Redesigning a minibinder against Pelotomaculum ACR

The target is ACR from Pelotomaculum, possibly a single domain of it: MQLMNITNGAVLAEVIRVAGDFKTRLKGLIGRTGLKDDEALIIQPCSSVHTCFMSFTIDVVFLSSELYILRTMEHMRPYRFSPIIAGSRMVVELPAGRLAATSTGVGHQLKLLVKEAL

The starting binder has 92 residues: QKLRDAARKIGRHLAARLFGNEDDVEVEVEVEADDDDFEIDDDDDGFTFIPKPKRLTLRFRFRDKKGRRITVEIEFTRVNGKLKVKITLKEQ

Predicted complex (target, then binder):
Amino acid sequence: MQLMNITNGAVLAEVIRVAGDFKTRLKGLIGRTGLKDDEALIIQPCSSVHTCFMSFTIDVVFLSSELYILRTMEHMRPYRFSPIIAGSRMVVELPAGRLAATSTGVGHQLKLLVKEAL
Amino acid sequence: QKLRDAARKIGRHLAARLFGNEDDVEVEVEVEADDDDFEIDDDDDGFTFIPKPKRLTLRFRFRDKKGRRITVEIEFTRVNGKLKVKITLKEQ
Repeated sequence: MQLMNITNGAVLAEVIRVAGDFKTRLKGLIGRTGLKDDEALIIQPCSSVHTCFMSFTIDVVFLSSELYILRTMEHMRPYRFSPIIAGSRMVVELPAGRLAATSTGVGHQLKLLVKEAL
Repeated sequence: QKLRDAARKIGRHLAARLFGNEDDVEVEVEVEADDDDFEIDDDDDGFTFIPKPKRLTLRFRFRDKKGRRITVEIEFTRVNGKLKVKITLKEQ
């Protein structure tokens, strides 16, 4: 499964993790030493994130129900709480610098694509 | 008093993270601390919470419209100036 910026065609991630229960949604990336270059964590439903007790920076994208980017936070430092983003229904956490490297910003639309086996 | 207000702010953000929005979630906040000293560093990109007590426990009891009940407990302990944190979550 890929996360793609369909506004500009860039691939944001190819290894997608979804926080599926309350414990994993609460913990997020706590205990990790980083995200791999092609890795993303999706938290859904979600309108605020934290980096409490993390040891590395990340990029964050807040998405509407149609996967339009409502807000970005680049190089979000540890030990912070984001604002609560009105209308956000999904949050994606990415390696720091990925948004800049893919020219991804507010108003762009993302899509999750299933990789086909052919 | 002021610490309780800071804890309520944290509780709203945790509700937004865990349930998607804070408007339809009731939260009860309990604060146990050695004293009320703390810092909040607030800006346009969010905030940082810096507890000053040697021991601080924040307990959040969330209840959504579907009757789901979640308890989150955050224990802050300061040992030799270093902050240690323990987070637990219980579903009911």

The binder's first helix lies across the target's helical F22, R25 and L26 and its loop around S47. The binder's third strand pairs with the target backbone at F81, and later strands cover target F22, L26 and F53. Nothing here is measured: all structures and binding effects are computed predictions.

Each design is compared with the parent sequence, the best so far. Residues belong to the binder unless marked as the target's.

Which way does affinity move with L18->M and L83->E? Helix residue L18 rests against target F22, R25 and L26, while strand residue L83 has no steady contact. Upward, the prediction says, and this becomes the parent sequence. M18 keeps target L26 and a backbone hydrogen bond to target R25, E83 grazes target Y79, and R17 now nestles against target R25 and L26. Flexible methionine may help its neighbour settle.

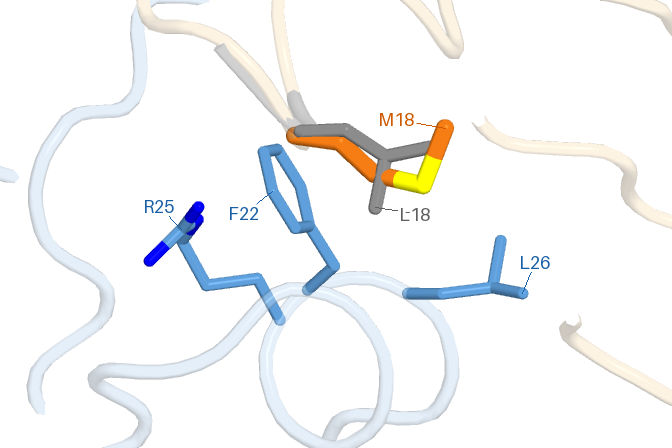
L18->M beside target F22, R25 and L26, with the old side chain gray, the new one orange and the target blue. Only one of the repeated predictions is pictured each time, with dashes for its possible hydrogen bonds; the text follows the consensus of the predictions, so the two can differ.

Do M18->I, E83->I and L89->F weaken binding? M18 touches target L26, E83 grazes target Y79, and strand residue L89 covers target F22, K23 and L26. Yes, predicted binding falls. I18 adds target F22, I83 loses its contact, and F89 keeps the same partners. The branched or bulkier shapes may fit less comfortably.

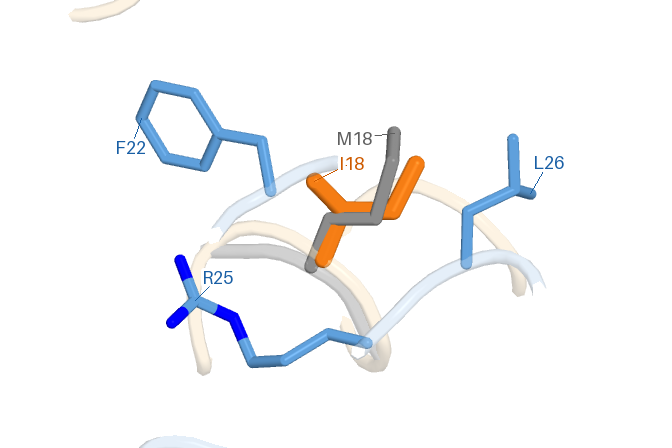
M18->I beside target F22, R25 and L26.

How is the favourability of binding affected by R17->F and E91->I? Helix residue R17 hydrogen-bonds to the target backbone at R25 and L26 and forms a salt bridge with target E93; E91 skims target F22. It drops sharply in the model. I91 changes little, while F17 reaches target I43 and V49 but loses arginine's polar bonds. Hydrophobic contact seems a poor substitute.

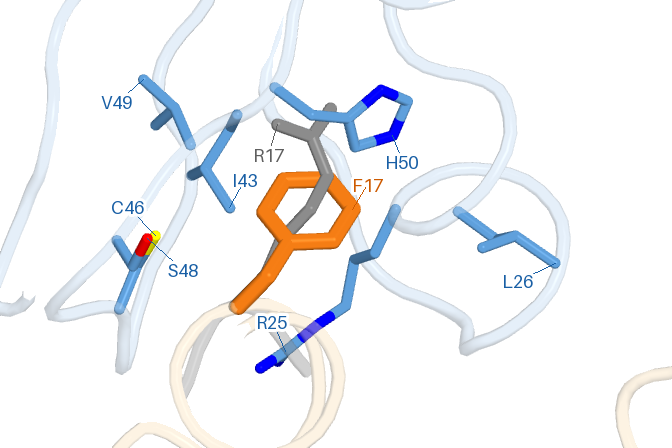
R17->F among target R25, L26, I43, V49 and H50.

Where does affinity go with R17->H and F47->Q? R17 grips the target backbone, and strand residue F47 lies against target F81. Steeply downward, by prediction. H17 bonds to the target backbone at R25 and S48 but loses target L26 and E93, perhaps for lack of reach. Q47 keeps the backbone pairing without the aromatic packing. Either loss could matter.

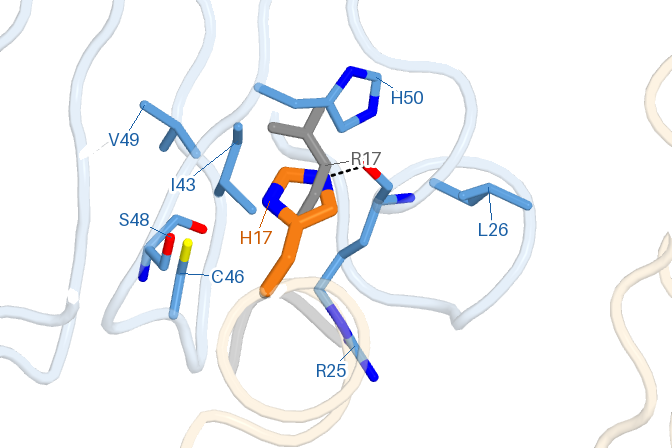
R17->H among target R25, L26, S48 and H50.

Do A16->W and M18->Y weaken binding? Helix residue A16 sits against target S47 and I84, hydrogen-bonding to the former through its backbone, and M18 touches target L26. Yes, modelled binding is far weaker. W16 loses target S47, and Y18 trades target L26 for F22. Tryptophan may be too large to let the backbones meet.

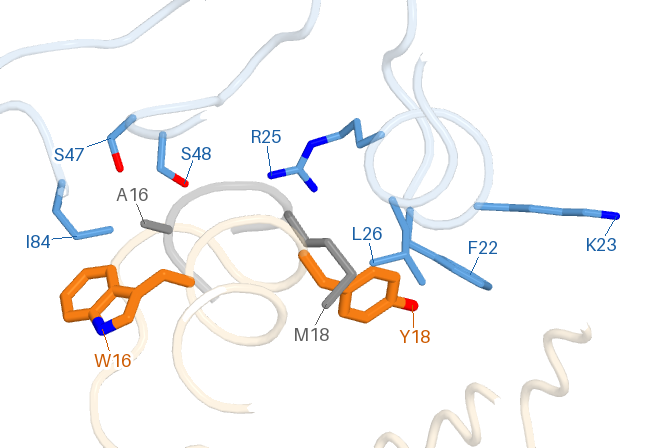
A16->W and M18->Y near target F22, L26, S47 and I84.

What happens to the favourability of binding with K2->R in the helix and K54->G in a loop? Neither lysine steadily touches the target. It is predicted to rise, and both changes join the parent sequence. The new residues make no steady contact either. Elsewhere, L14 and F49 gain target F81, and F49 meets target C52, but the contacts offer no direct explanation.

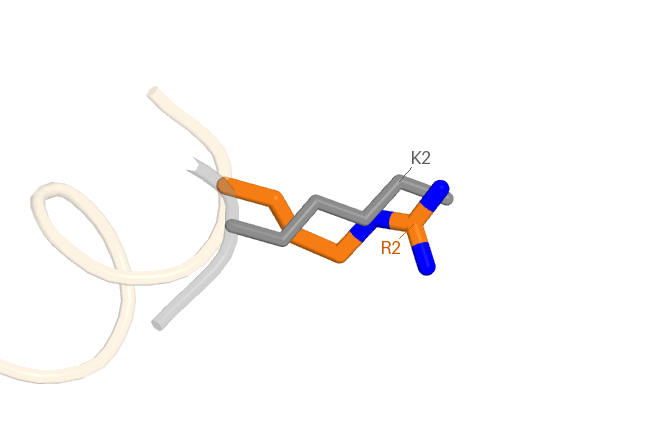
K2->R, with no target residue close enough to draw.

Which way does affinity move with A16->E, E22->D and E83->P? A16 holds target S47, loop residue E22 leans on target I84, and E83 now hydrogen-bonds to target Y79. Far downward, in the calculation. E16 still bonds to target S47, but the backbone pairing disappears. D22 loses its contact and P83 only brushes target Y79. Proline may also distort its strand.

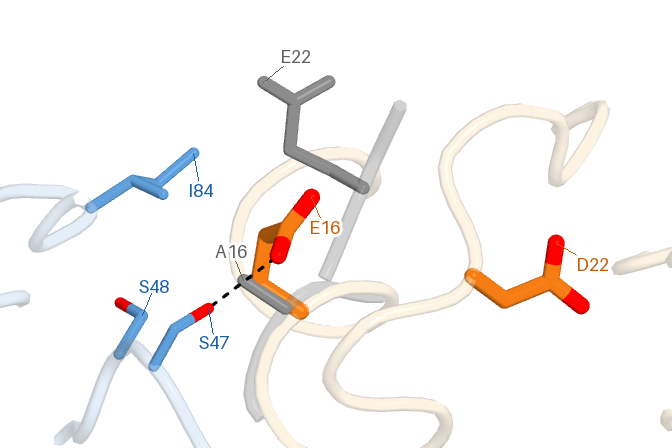
A16->E and E22->D near target S47, S48 and I84.

Do Q1->H, P53->E and F76->H weaken binding? Loop residues Q1 and P53 have no lasting contact, while strand residue F76 meets target F53. No, they strengthen predicted binding, and all pass into the parent sequence. H76 keeps target F53, and H1 and E53 stay off the interface. The gain may be indirect, as L14 shifts to target L26, I50 meets target Y79 and E83 reaches target F53.

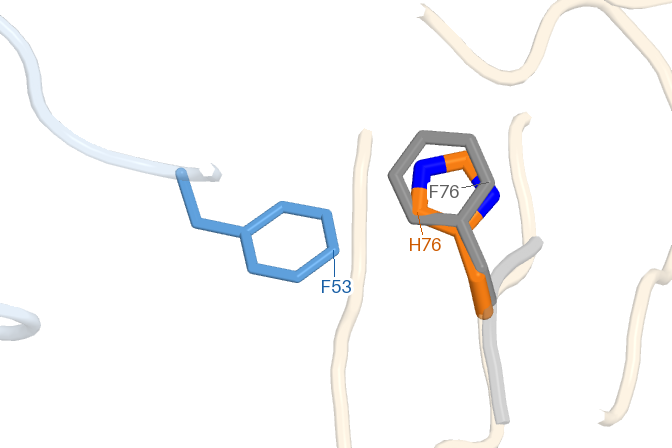
F76->H beside target F53.

How does the favourability of binding respond to F49->L, R68->W and E83->D? These strand residues touch target F81, F22, and F53 with Y79, respectively. It goes down in the model. L49 trades target F81 for C52, W68 has no steady partner, and D83 keeps only the hydrogen bond to target Y79. Lost packing against aromatic rings is a plausible cause.

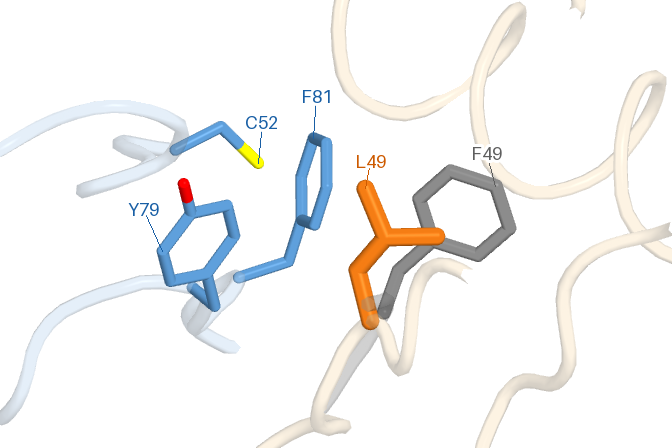
F49->L near target C52, Y79 and F81.

Where does affinity go with R17->W and V85->L? R17 bonds to the target backbone at R25 and L26, and strand residue V85 touches target F53. Predicted affinity plunges. L85 keeps its partner, while W17 lies against target R25, S48 and H50 without arginine's side-chain hydrogen bonds. Again, a ring seems unable to replace them.

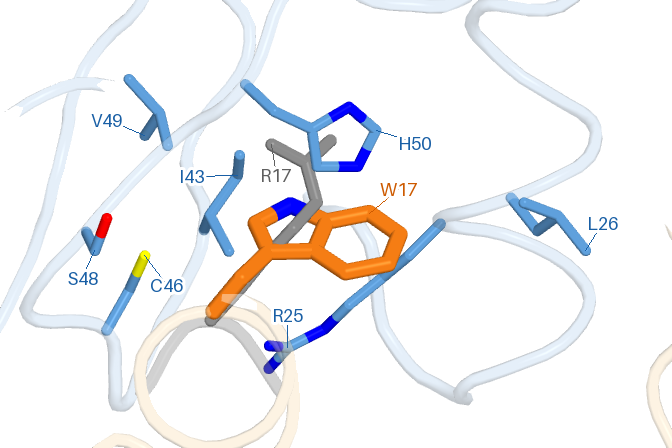
R17->W among target R25, L26, S48 and H50.

Do M18->L, D45->N and F47->Y weaken binding? M18 touches target L26, loop residue D45 forms a salt bridge with target R71, and F47 meets target F81. Yes, they are predicted to. L18 regains its original contacts and Y47 keeps target F81, but neutral N45 offers target R71 only a hydrogen bond. The missing charge may contribute, as may L14 slipping off target L26.

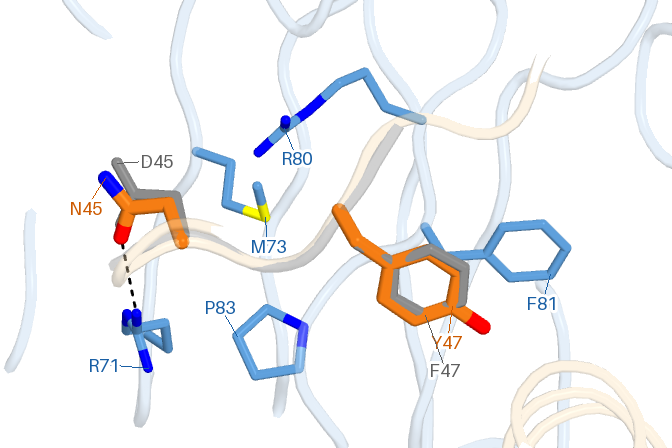
D45->N and F47->Y near target R71, R80 and F81.

How is the favourability of binding affected by F19->V, I50->F and I87->V? Helix residue F19 covers target F22, while strand residues I50 and I87 touch target Y79 and L26, respectively. It is computed to fall. F50 keeps its partner, but V19 only skims target F22 and V87 shifts to target K27. The smaller valines probably cover this hydrophobic patch less well.

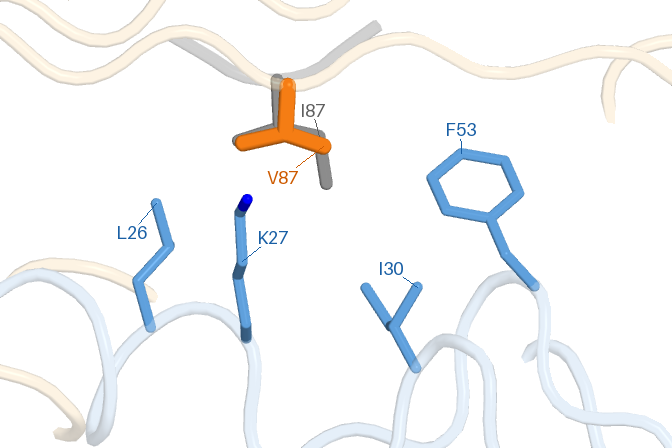
I87->V near target L26, K27, I30 and F53.

Which way does affinity move with R12->W and M18->P? In the helix, R12 grazes target I84 and M18 touches target L26. Sharply downward, by prediction. W12 remains peripheral and P18 adds target F22, but A16 loses its packing against target S47. Proline lacks a backbone amide hydrogen and may disturb the helix.

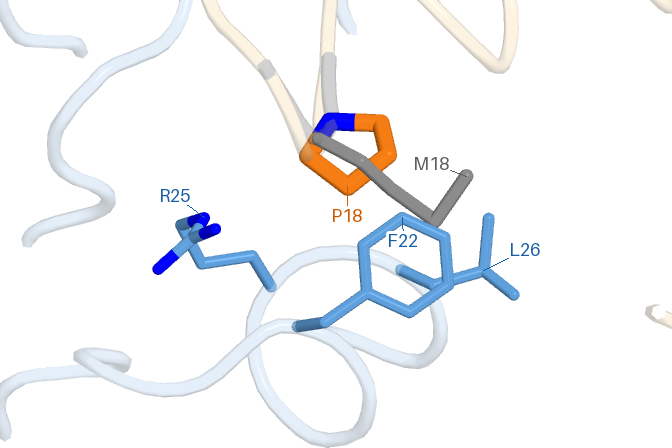
M18->P beside target F22, R25 and L26.

Do E22->L and D45->Y weaken binding? E22 rests on target I84, and D45 pairs with target R71. No, predicted binding looks about the same. L22 keeps its contact, while Y45 loses the salt bridge but retains a backbone bond to target R80. The bridge seems dispensable, unless leucine compensates for it.

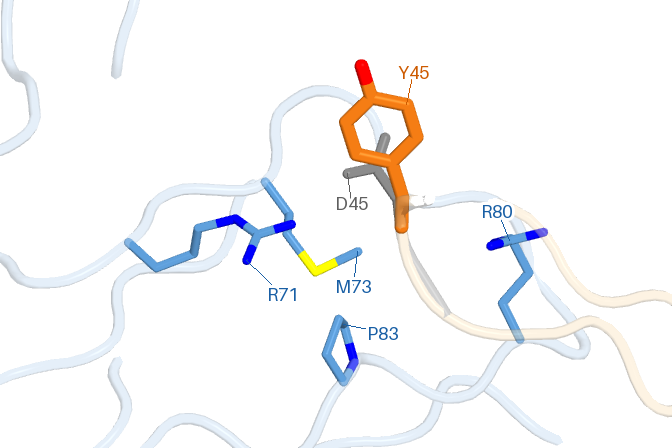
D45->Y near target R71, M73, R80 and P83.

What happens to the favourability of binding with D45->P and F47->Q? D45 holds target R71 and R80, and F47 pairs with target F81. It falls steeply in the prediction, and the binder's placement is too uncertain to read contacts from. Stiffening the loop while removing the ring may undermine the strand pairing.

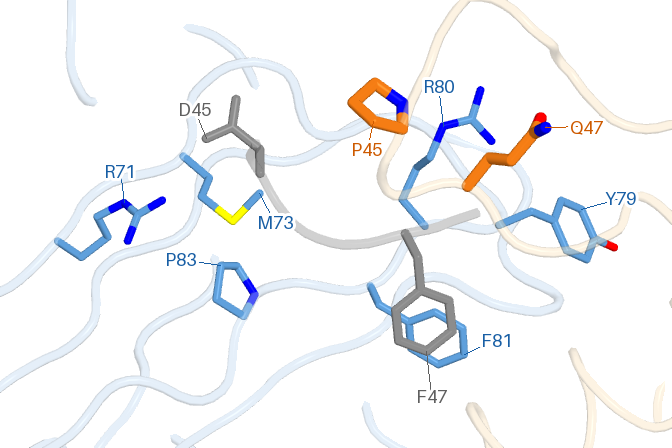
D45->P and F47->Q with target R71, R80 and F81.

Where does affinity go with M18->Y and V72->F? Both M18 and strand residue V72 touch target L26. Far downward, in the model. Both new rings still reach that leucine, but L14 loses it and F19 loses target F22. Crowding may displace these neighbours.

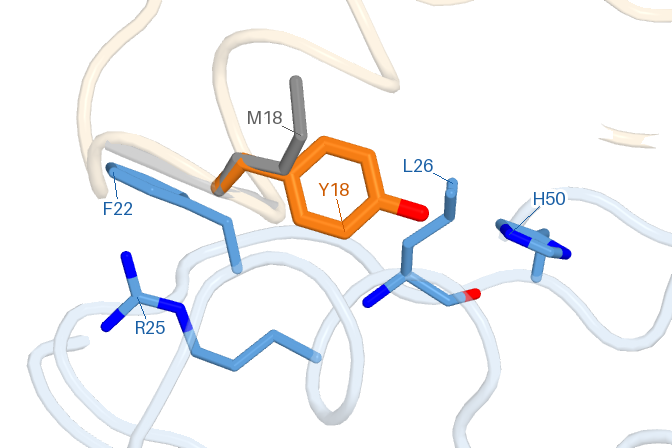
M18->Y near target F22, R25, L26 and H50.

The best design carries Q1->H, K2->R, L18->M, P53->E, K54->G, F76->H and L83->E. It has a confidently modelled interface and is predicted to bind far better than the start: HRLRDAARKIGRHLAARMFGNEDDVEVEVEVEADDDDFEIDDDDDGFTFIPKEGRLTLRFRFRDKKGRRITVEIEHTRVNGKEKVKITLKEQ

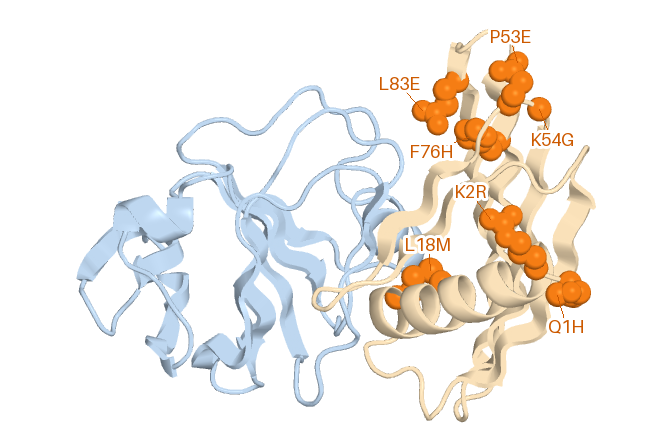
The final complex, with the target pale blue, the binder pale orange and changed side chains as orange spheres.

Because changes come in groups, lessons about single positions are inferences. In the helix, the predictions favour a small alanine at 16 against target S47, arginine at 17 to hydrogen-bond to the target backbone, and flexible methionine at 18. They favour hydrophobic cover for target F22 and L26 from F19, V72, I87 and L89, and phenylalanines at 47 and 49 that pair backbones with the target while resting on its F81. Around target F53 and Y79, H76 fits and glutamate is the preferred residue tried at 83. The charge at 45 appears negotiable. The predictions argue against rings at 17, bulk at 16 or 72, tyrosine at 18, glutamine at 47, smaller side chains at 19, 49 or 87, and proline at 18, 45 or 83.